Computed single-residue edits to a nanobody against Streptococcus acyl carrier protein

The target is the acyl carrier protein from Streptococcus, in a sequence that may be one domain of the whole protein.

Target sequence, numbered sequentially from its first residue: MTRQAIFEKVVAIAAEYLEEGVVLTEESSVQDGFADSVQLMEFIISLEDAFGIEISDDAVDQFSNLGSVVDYIEANIS

Starting nanobody (VHH), numbered in the same way: QVQLVETGGGLVQPGGSLRLSCTASGFTRRIKMGTWYRQAPGKQRELVAVILSIGGGTNYTDSVRGRFTISRDNTKNMVYLQMNSLKPEDTAVYYCNVNSEKSWGQGTQVTVSS

Co-folded model of the target and the binder:
């Protein structure tokens, strides 16, 4: 799966939790981009399901932007 | 397949206490989010309490705040709901969920009546 394909899928999942018209890029903030911590955690759980991976709590704490999320997924997809 | 099992319900008088337990058998991931819902007859299922793994954050619907406490045990993949100062309006079937799993358990009946 290409890095661009991973990014597009991550954006599609993130959009489910955000207001219409929000433009997402690799620089879009993870920690500040969601309405609350429940929504952020639902996003993380959705990523785990969609890519068949486990995302540790430490990894979640270290995500700065969507680019860092894509990097993590790319490194953990087998 | 994940199976959710709720226990600890029963019949109690107003002002009484119950402790509900949630077991997620077949769940191999870490619990990132534990939730309790309840459903009274003729009503939609409503959120009661949430606990998150990160930050230890908890949240409650207004009608139970200060009376109910949600907790979890990381080592046993269990979620709990301590219910104090129970009122007749708390009467419902209580359901748990972990990580927004699509399947539901049978629930546990809580009845608060004199």

The structures described here are computed models, and whether each edit strengthens or weakens binding is likewise a computational prediction that no measurement has confirmed.

The first design carries the edit K32R, in CDR1 of the binder, and is compared with the starting nanobody, which serves as the first running best. In terms of binding the target, K32R presumably makes the binder inferior to the running best. In the model, K32 lies against M41, I44, I45 and E48 of the target, forms a salt bridge with E48 and hydrogen-bonds to the backbone of I55. R32 has no reliably modelled position, so none of these contacts can be counted on. Arginine keeps the positive charge but is bulkier, which suggests that charge alone does not satisfy this site. K32 is retained.

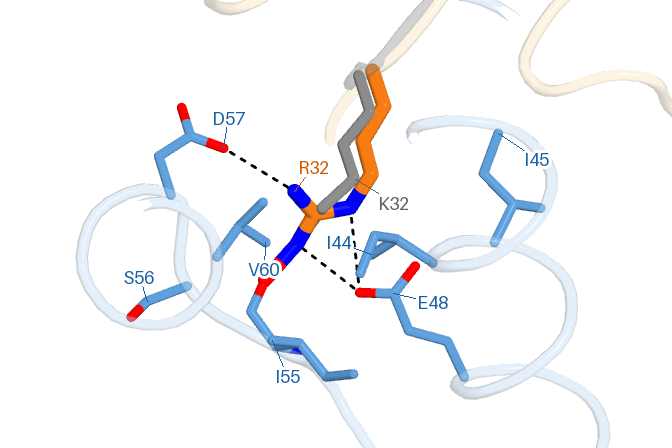
Close-up of K32R, with the old side chain in gray, the new one in orange and target residues I44, I45, E48, I55, S56, D57 and V60 in blue. The close-ups each come from a single predicted structure, whose polar contacts are dashed; only those that persist from model to model count as bonds in the text.

The next design carries R30S, also in CDR1. Bottom line on R30S: predicted binding is essentially unaffected. R30 has only a marginal contact with E54 of the target, and S30 has the same. Removing a positive charge beside an acidic residue might be expected to cost something, but the side chain probably engages E54 too weakly for the loss to matter. The edit is not carried forward.

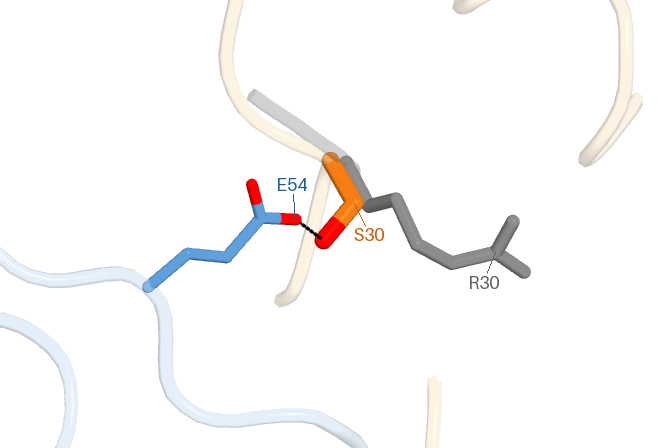
Close-up of R30S, with target residue E54.

G55F places an aromatic side chain in CDR2 where the binder has none. The G55F variant shows improved predicted binding to the target. G55 makes no steady contact, whereas F55 lies against S37, L40, M41 and V60 of the target. Three of these four are hydrophobic, so the gain plausibly comes from burying nonpolar surface that glycine leaves uncovered. G55F is carried forward, and the design containing it becomes the running best.

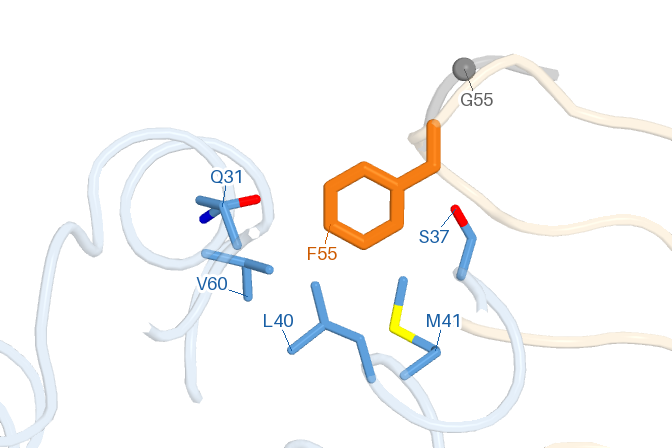
Close-up of G55F, with target residues Q31, S37, L40, M41 and V60.

The following design returns to CDR1 with K32H. When K32H is introduced, the complex with the target is predicted to be much weaker. In the running best, K32 touches M41, I44, I45 and E48, forms salt bridges with E48 and D57, and hydrogen-bonds to the backbone of I55. H32 keeps contact with M41 and I45 and a hydrogen bond to E48, but loses the rest. Histidine is shorter than lysine and mostly uncharged at neutral pH, so it is probably a poor substitute between two acidic residues. K32 stays.

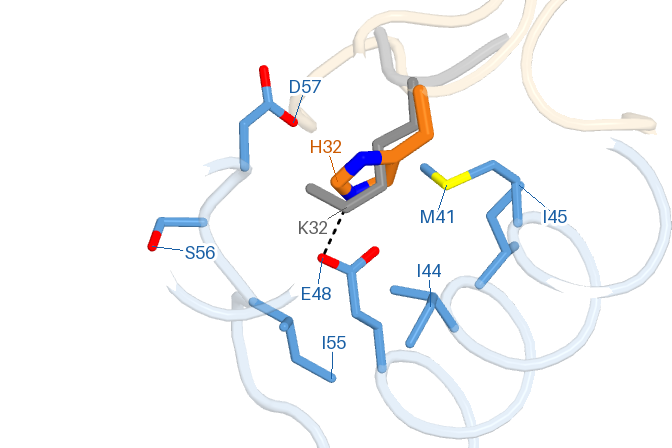
Close-up of K32H, with target residues M41, I44, I45, E48, I55, S56 and D57.

S53R alters a small polar residue in CDR2. With S53R in place, binding to the target is predicted to be weaker than for the running best. S53 makes a hydrogen bond to D57 of the target. R53 lies against D57 and forms a salt bridge with it, which on paper looks like a stronger interaction. The contacts therefore do not explain the loss; the larger side chain may carry a cost that they do not show. S53 is kept.

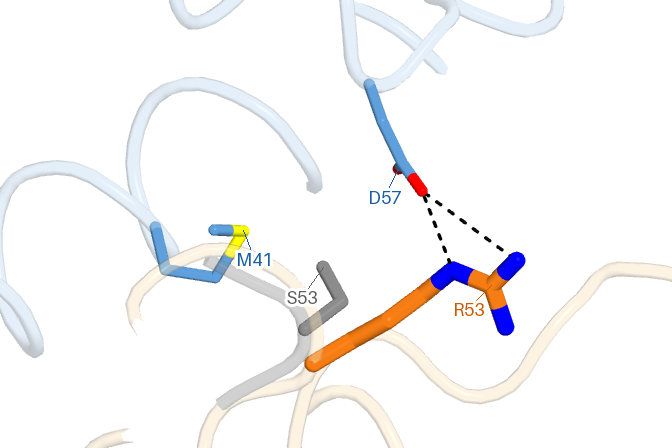
Close-up of S53R, with target residues M41 and D57.

K32T puts a short, uncharged side chain at the CDR1 lysine position. Following K32T, this binder is expected to bind the target far more weakly. The packing, the salt bridges to E48 and D57 and the hydrogen bond to the I55 backbone all disappear, leaving T32 with only slight contact with M41 and I45. Threonine has neither the length nor the charge of lysine, which probably accounts for much of the drop. The edit is dropped.

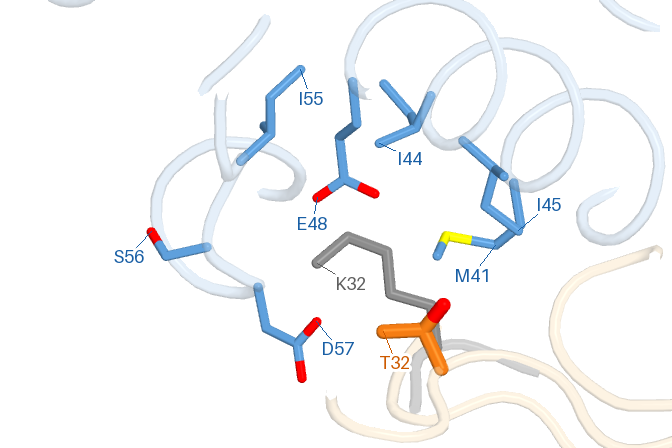
Close-up of K32T, with target residues M41, I44, I45, E48, I55, S56 and D57.

I54L exchanges one branched aliphatic residue for another in CDR2. In terms of binding the target, I54L presumably makes the binder on par with the running best. I54 rests against M41, D57 and V60 of the target, and L54 contacts the same three residues. The two side chains are similar in size and equally nonpolar, so the near-equivalence is unsurprising. I54 remains in the running best.

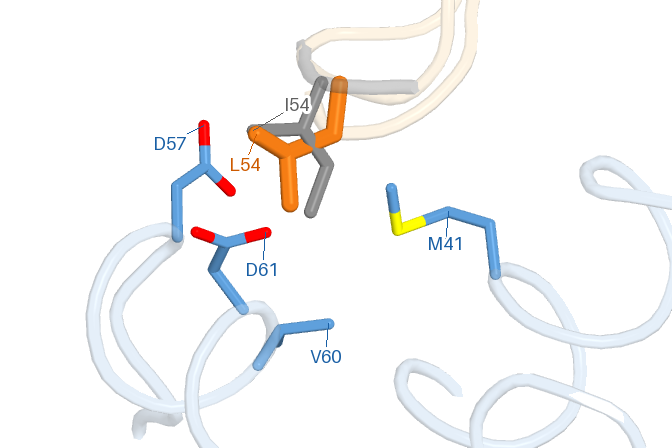
Close-up of I54L, with target residues M41, D57, V60 and D61.

S53G removes the side chain at the CDR2 serine altogether. Bottom line on S53G: much poorer predicted binding. The hydrogen bond from S53 to D57 of the target is no longer seen, and G53 is not placed reliably in the model. Glycine has no hydroxyl to offer D57 and also makes the backbone more flexible, and either effect could contribute. S53 is kept.

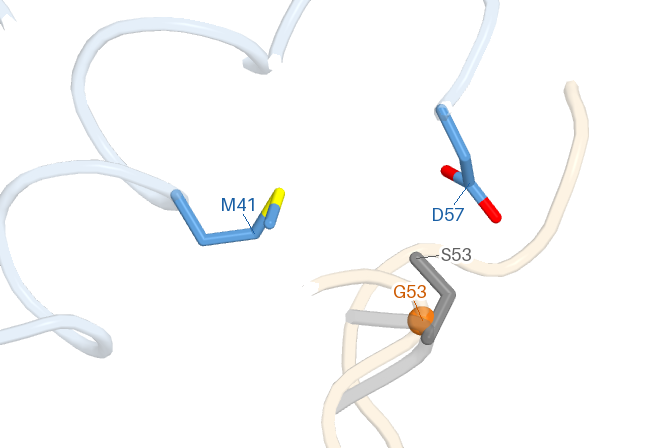
Close-up of S53G, with target residues M41 and D57.

E101R reverses a charge in CDR3. The E101R variant shows improved predicted binding to the target. E101 has no steady contact with the target, while R101 forms a salt bridge with D49. An acidic side chain near an acidic residue of the target is likely to be unhelpful, and a basic one turns that proximity into attraction. E101R joins G55F in the new running best.

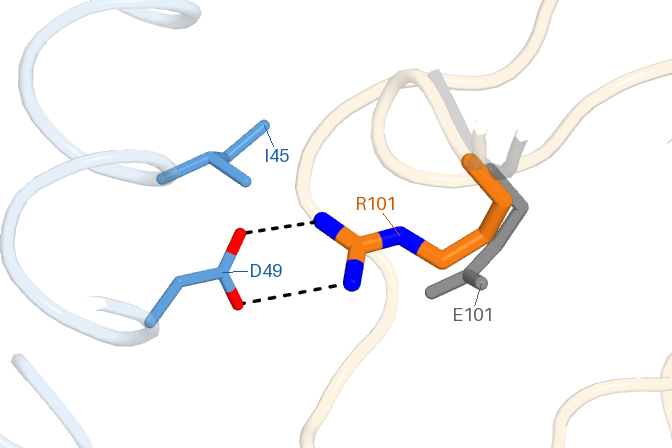
Close-up of E101R, with target residues I45 and D49.

L52S makes a CDR2 position small and polar. When L52S is introduced, the complex with the target is predicted to be much weaker. L52 lies against S37, V38 and M41 of the target, whereas S52 has no dependable modelled position. Serine offers far less nonpolar surface to V38 and M41, a probable reason for the loss. L52 is retained.

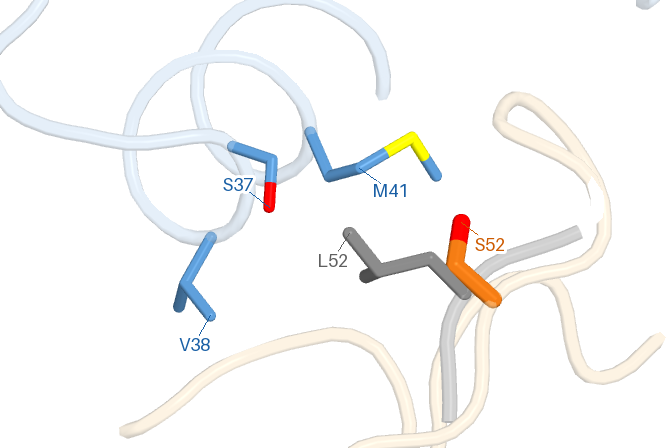
Close-up of L52S, with target residues S37, V38 and M41.

S53Q gives the CDR2 serine position a longer, neutral, polar side chain. With S53Q in place, binding to the target is predicted to be much weaker than for the running best. Yet Q53 keeps a hydrogen bond to D57 and also packs against it, so the listed contacts do not explain the result. As with S53R, extra length may be unfavorable here. The edit is not adopted.

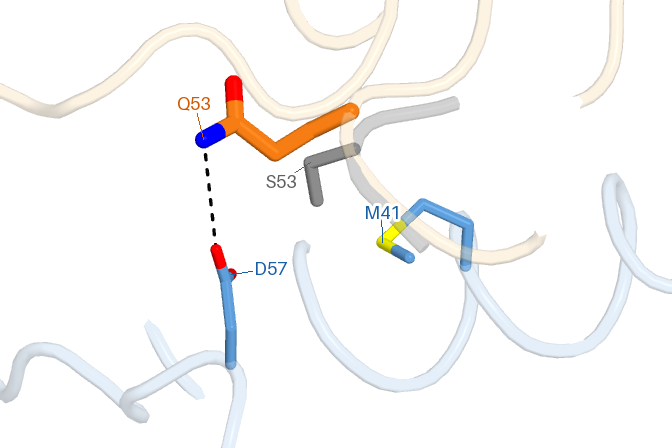
Close-up of S53Q, with target residues M41 and D57.

F55L tests an aliphatic side chain at the CDR2 position now held by phenylalanine. Following F55L, this binder is expected to bind the target about as strongly as before. F55 contacts S37, L40, M41 and V60; L55 still packs on L40, M41 and V60, and its backbone hydrogen-bonds to S37. Hydrophobic character thus seems to matter more here than an aromatic ring. F55 stays in the running best.

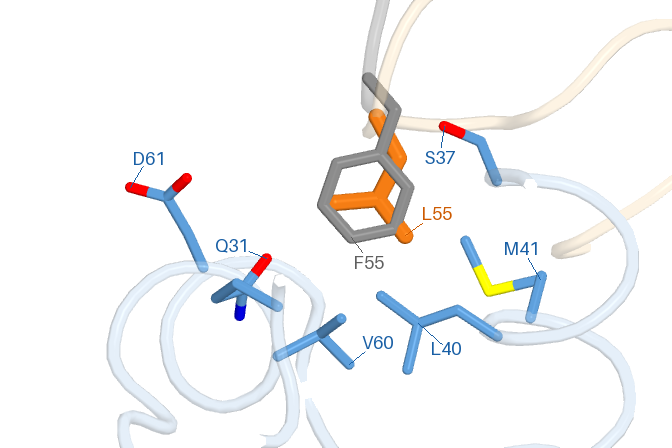
Close-up of F55L, with target residues Q31, S37, L40, M41, V60 and D61.

R29E reverses a charge in CDR1. In terms of binding the target, R29E presumably makes the binder inferior to the running best. R29 packs on E48 and E54 of the target and forms salt bridges with E48 and D49. E29 instead brings a negative charge close to E48 and D49, so attraction probably gives way to repulsion. R29 is kept.

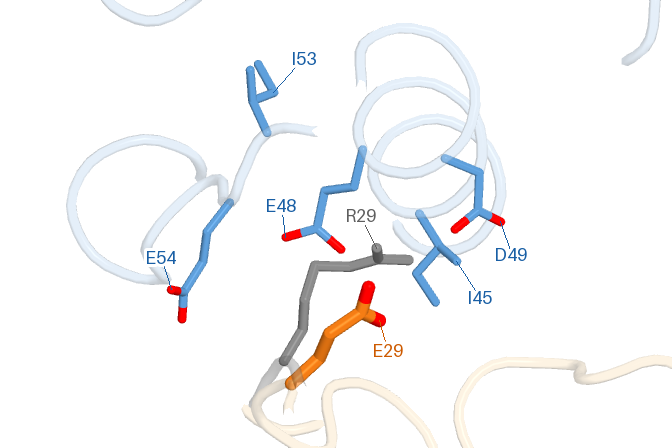
Close-up of R29E, with target residues I45, E48, D49, I53 and E54.

S100N slightly enlarges a polar side chain in CDR3. Bottom line on S100N: improved predicted binding. S100 makes only marginal contact with E42 of the target, while N100 forms a hydrogen bond to it. The longer amide side chain is probably better able to reach this acidic residue. S100N is carried forward, so the running best now contains G55F, E101R and S100N.

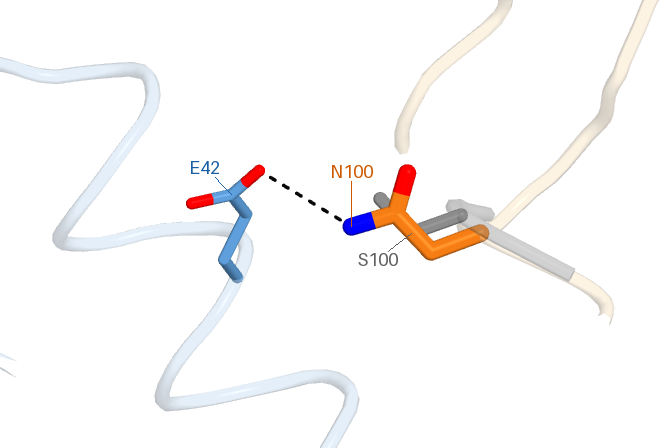
Close-up of S100N, with target residue E42.

N100Y replaces that new asparagine with a large aromatic residue. The N100Y variant shows much reduced predicted binding to the target. Y100 packs against E42 but lacks the hydrogen bond made by N100. Contact between an aromatic ring and an acidic residue is probably a poor exchange for that bond, and the added bulk may also count against it. N100 remains.

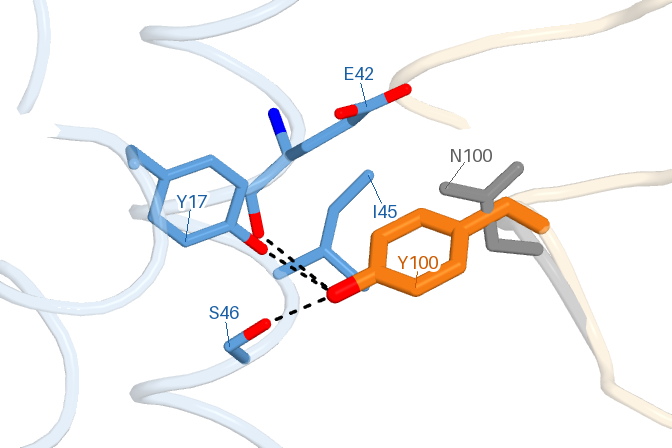
Close-up of N100Y, with target residues Y17, E42, I45 and S46.

S53K brings a second basic side chain to the CDR2 serine position. When S53K is introduced, the complex with the target is predicted to be weaker. K53 packs on D57 and forms a salt bridge with it, in place of the hydrogen bond from S53. As with S53R, the new charge pairing does not translate into a predicted gain, and the contacts alone do not say why. S53 is kept.

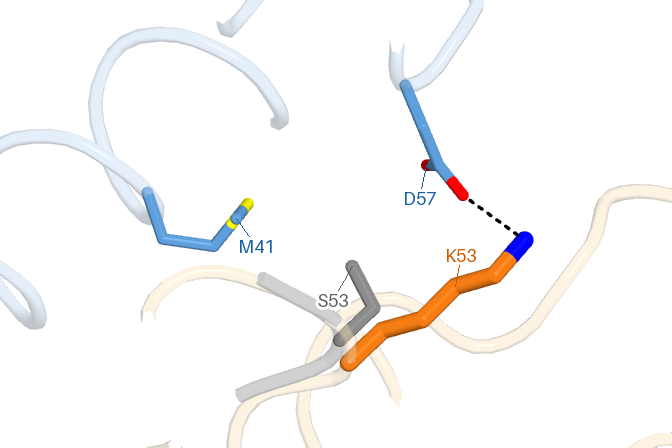
Close-up of S53K, with target residues M41 and D57.

R29E is then repeated, this time with N100 present. With R29E in place, binding to the target is again predicted to be weaker than for the running best. Here R29 packs on E48, hydrogen-bonds to its backbone and forms a salt bridge with D49. E29 places like charge near E48 and D49, and a hydrogen bond from the backbone of the neighboring R30 to E54 is also lost. Repulsion again offers a likely reason. R29 stays.

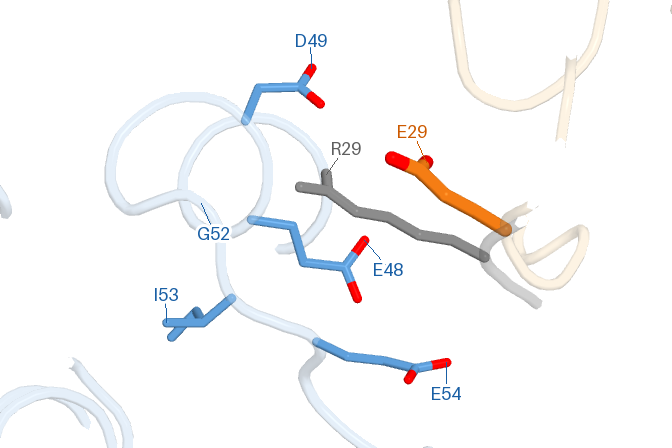
Close-up of R29E in the running best containing N100, with target residues E48, D49, G52, I53 and E54.

M33L trades one flexible hydrophobic residue for another in CDR1. Following M33L, this binder is expected to bind the target about as strongly as before. M33 packs on E42 and I45 of the target; L33 keeps I45 but loses E42. The contact with I45 may be the more important of the two, since a similar nonpolar side chain preserves it. M33 is retained.

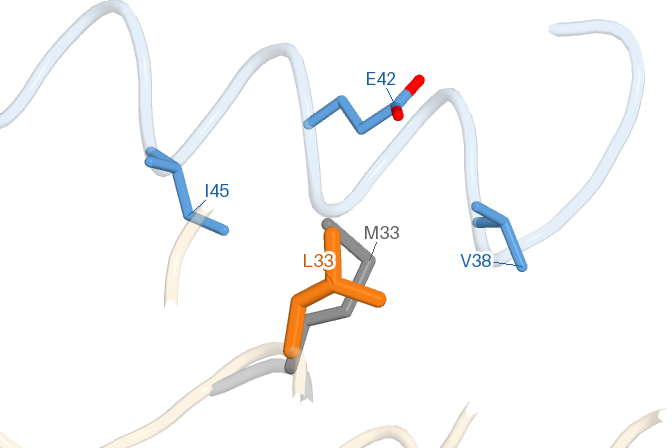
Close-up of M33L, with target residues V38, E42 and I45.

The overall best design is therefore the starting nanobody with G55F, E101R and S100N, and its predicted binding is far better than that of the start.

Final nanobody sequence: QVQLVETGGGLVQPGGSLRLSCTASGFTRRIKMGTWYRQAPGKQRELVAVILSIFGGTNYTDSVRGRFTISRDNTKNMVYLQMNSLKPEDTAVYYCNVNNRKSWGQGTQVTVSS

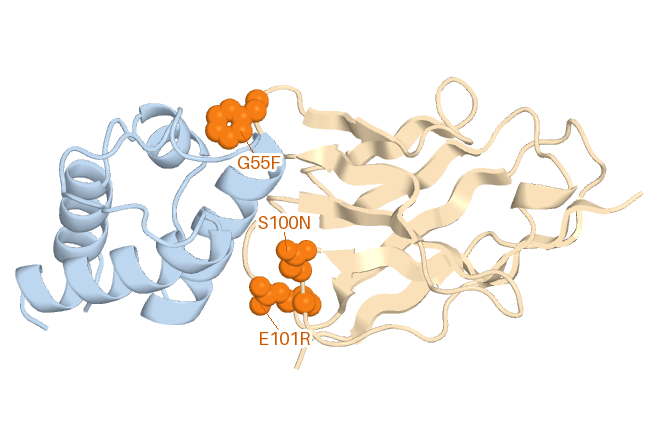
The whole final complex, with the target in pale blue, the binder in pale orange and the side chains that differ from the start as orange spheres.

Taken together, the predictions favor a binder that matches a patch of the target where nonpolar residues (V38, L40, M41, I44, I45 and V60) lie among acidic ones (E42, E48, D49 and D57). In CDR2, position 52 favors leucine over small, polar serine; position 54 accepts isoleucine or leucine; and position 55 favors a sizeable hydrophobic residue, with phenylalanine and leucine about equal. In CDR1, position 33 tolerates methionine or leucine, while position 32 favors lysine specifically, since arginine, histidine and threonine are all predicted to be worse. Basic residues suit positions 29 and 101, which face D49, and an acidic residue at 29 is best avoided. Position 100 favors asparagine, which can hydrogen-bond to E42, over serine or bulky tyrosine. Position 53 favors serine: glycine, glutamine, lysine and arginine all fall short, even where contact with D57 is kept or a salt bridge is gained, so an added charge or contact is no guarantee of a better design. Position 30 appears forgiving, at least toward serine, and N99, which packs on I45, was never varied, so its importance remains open.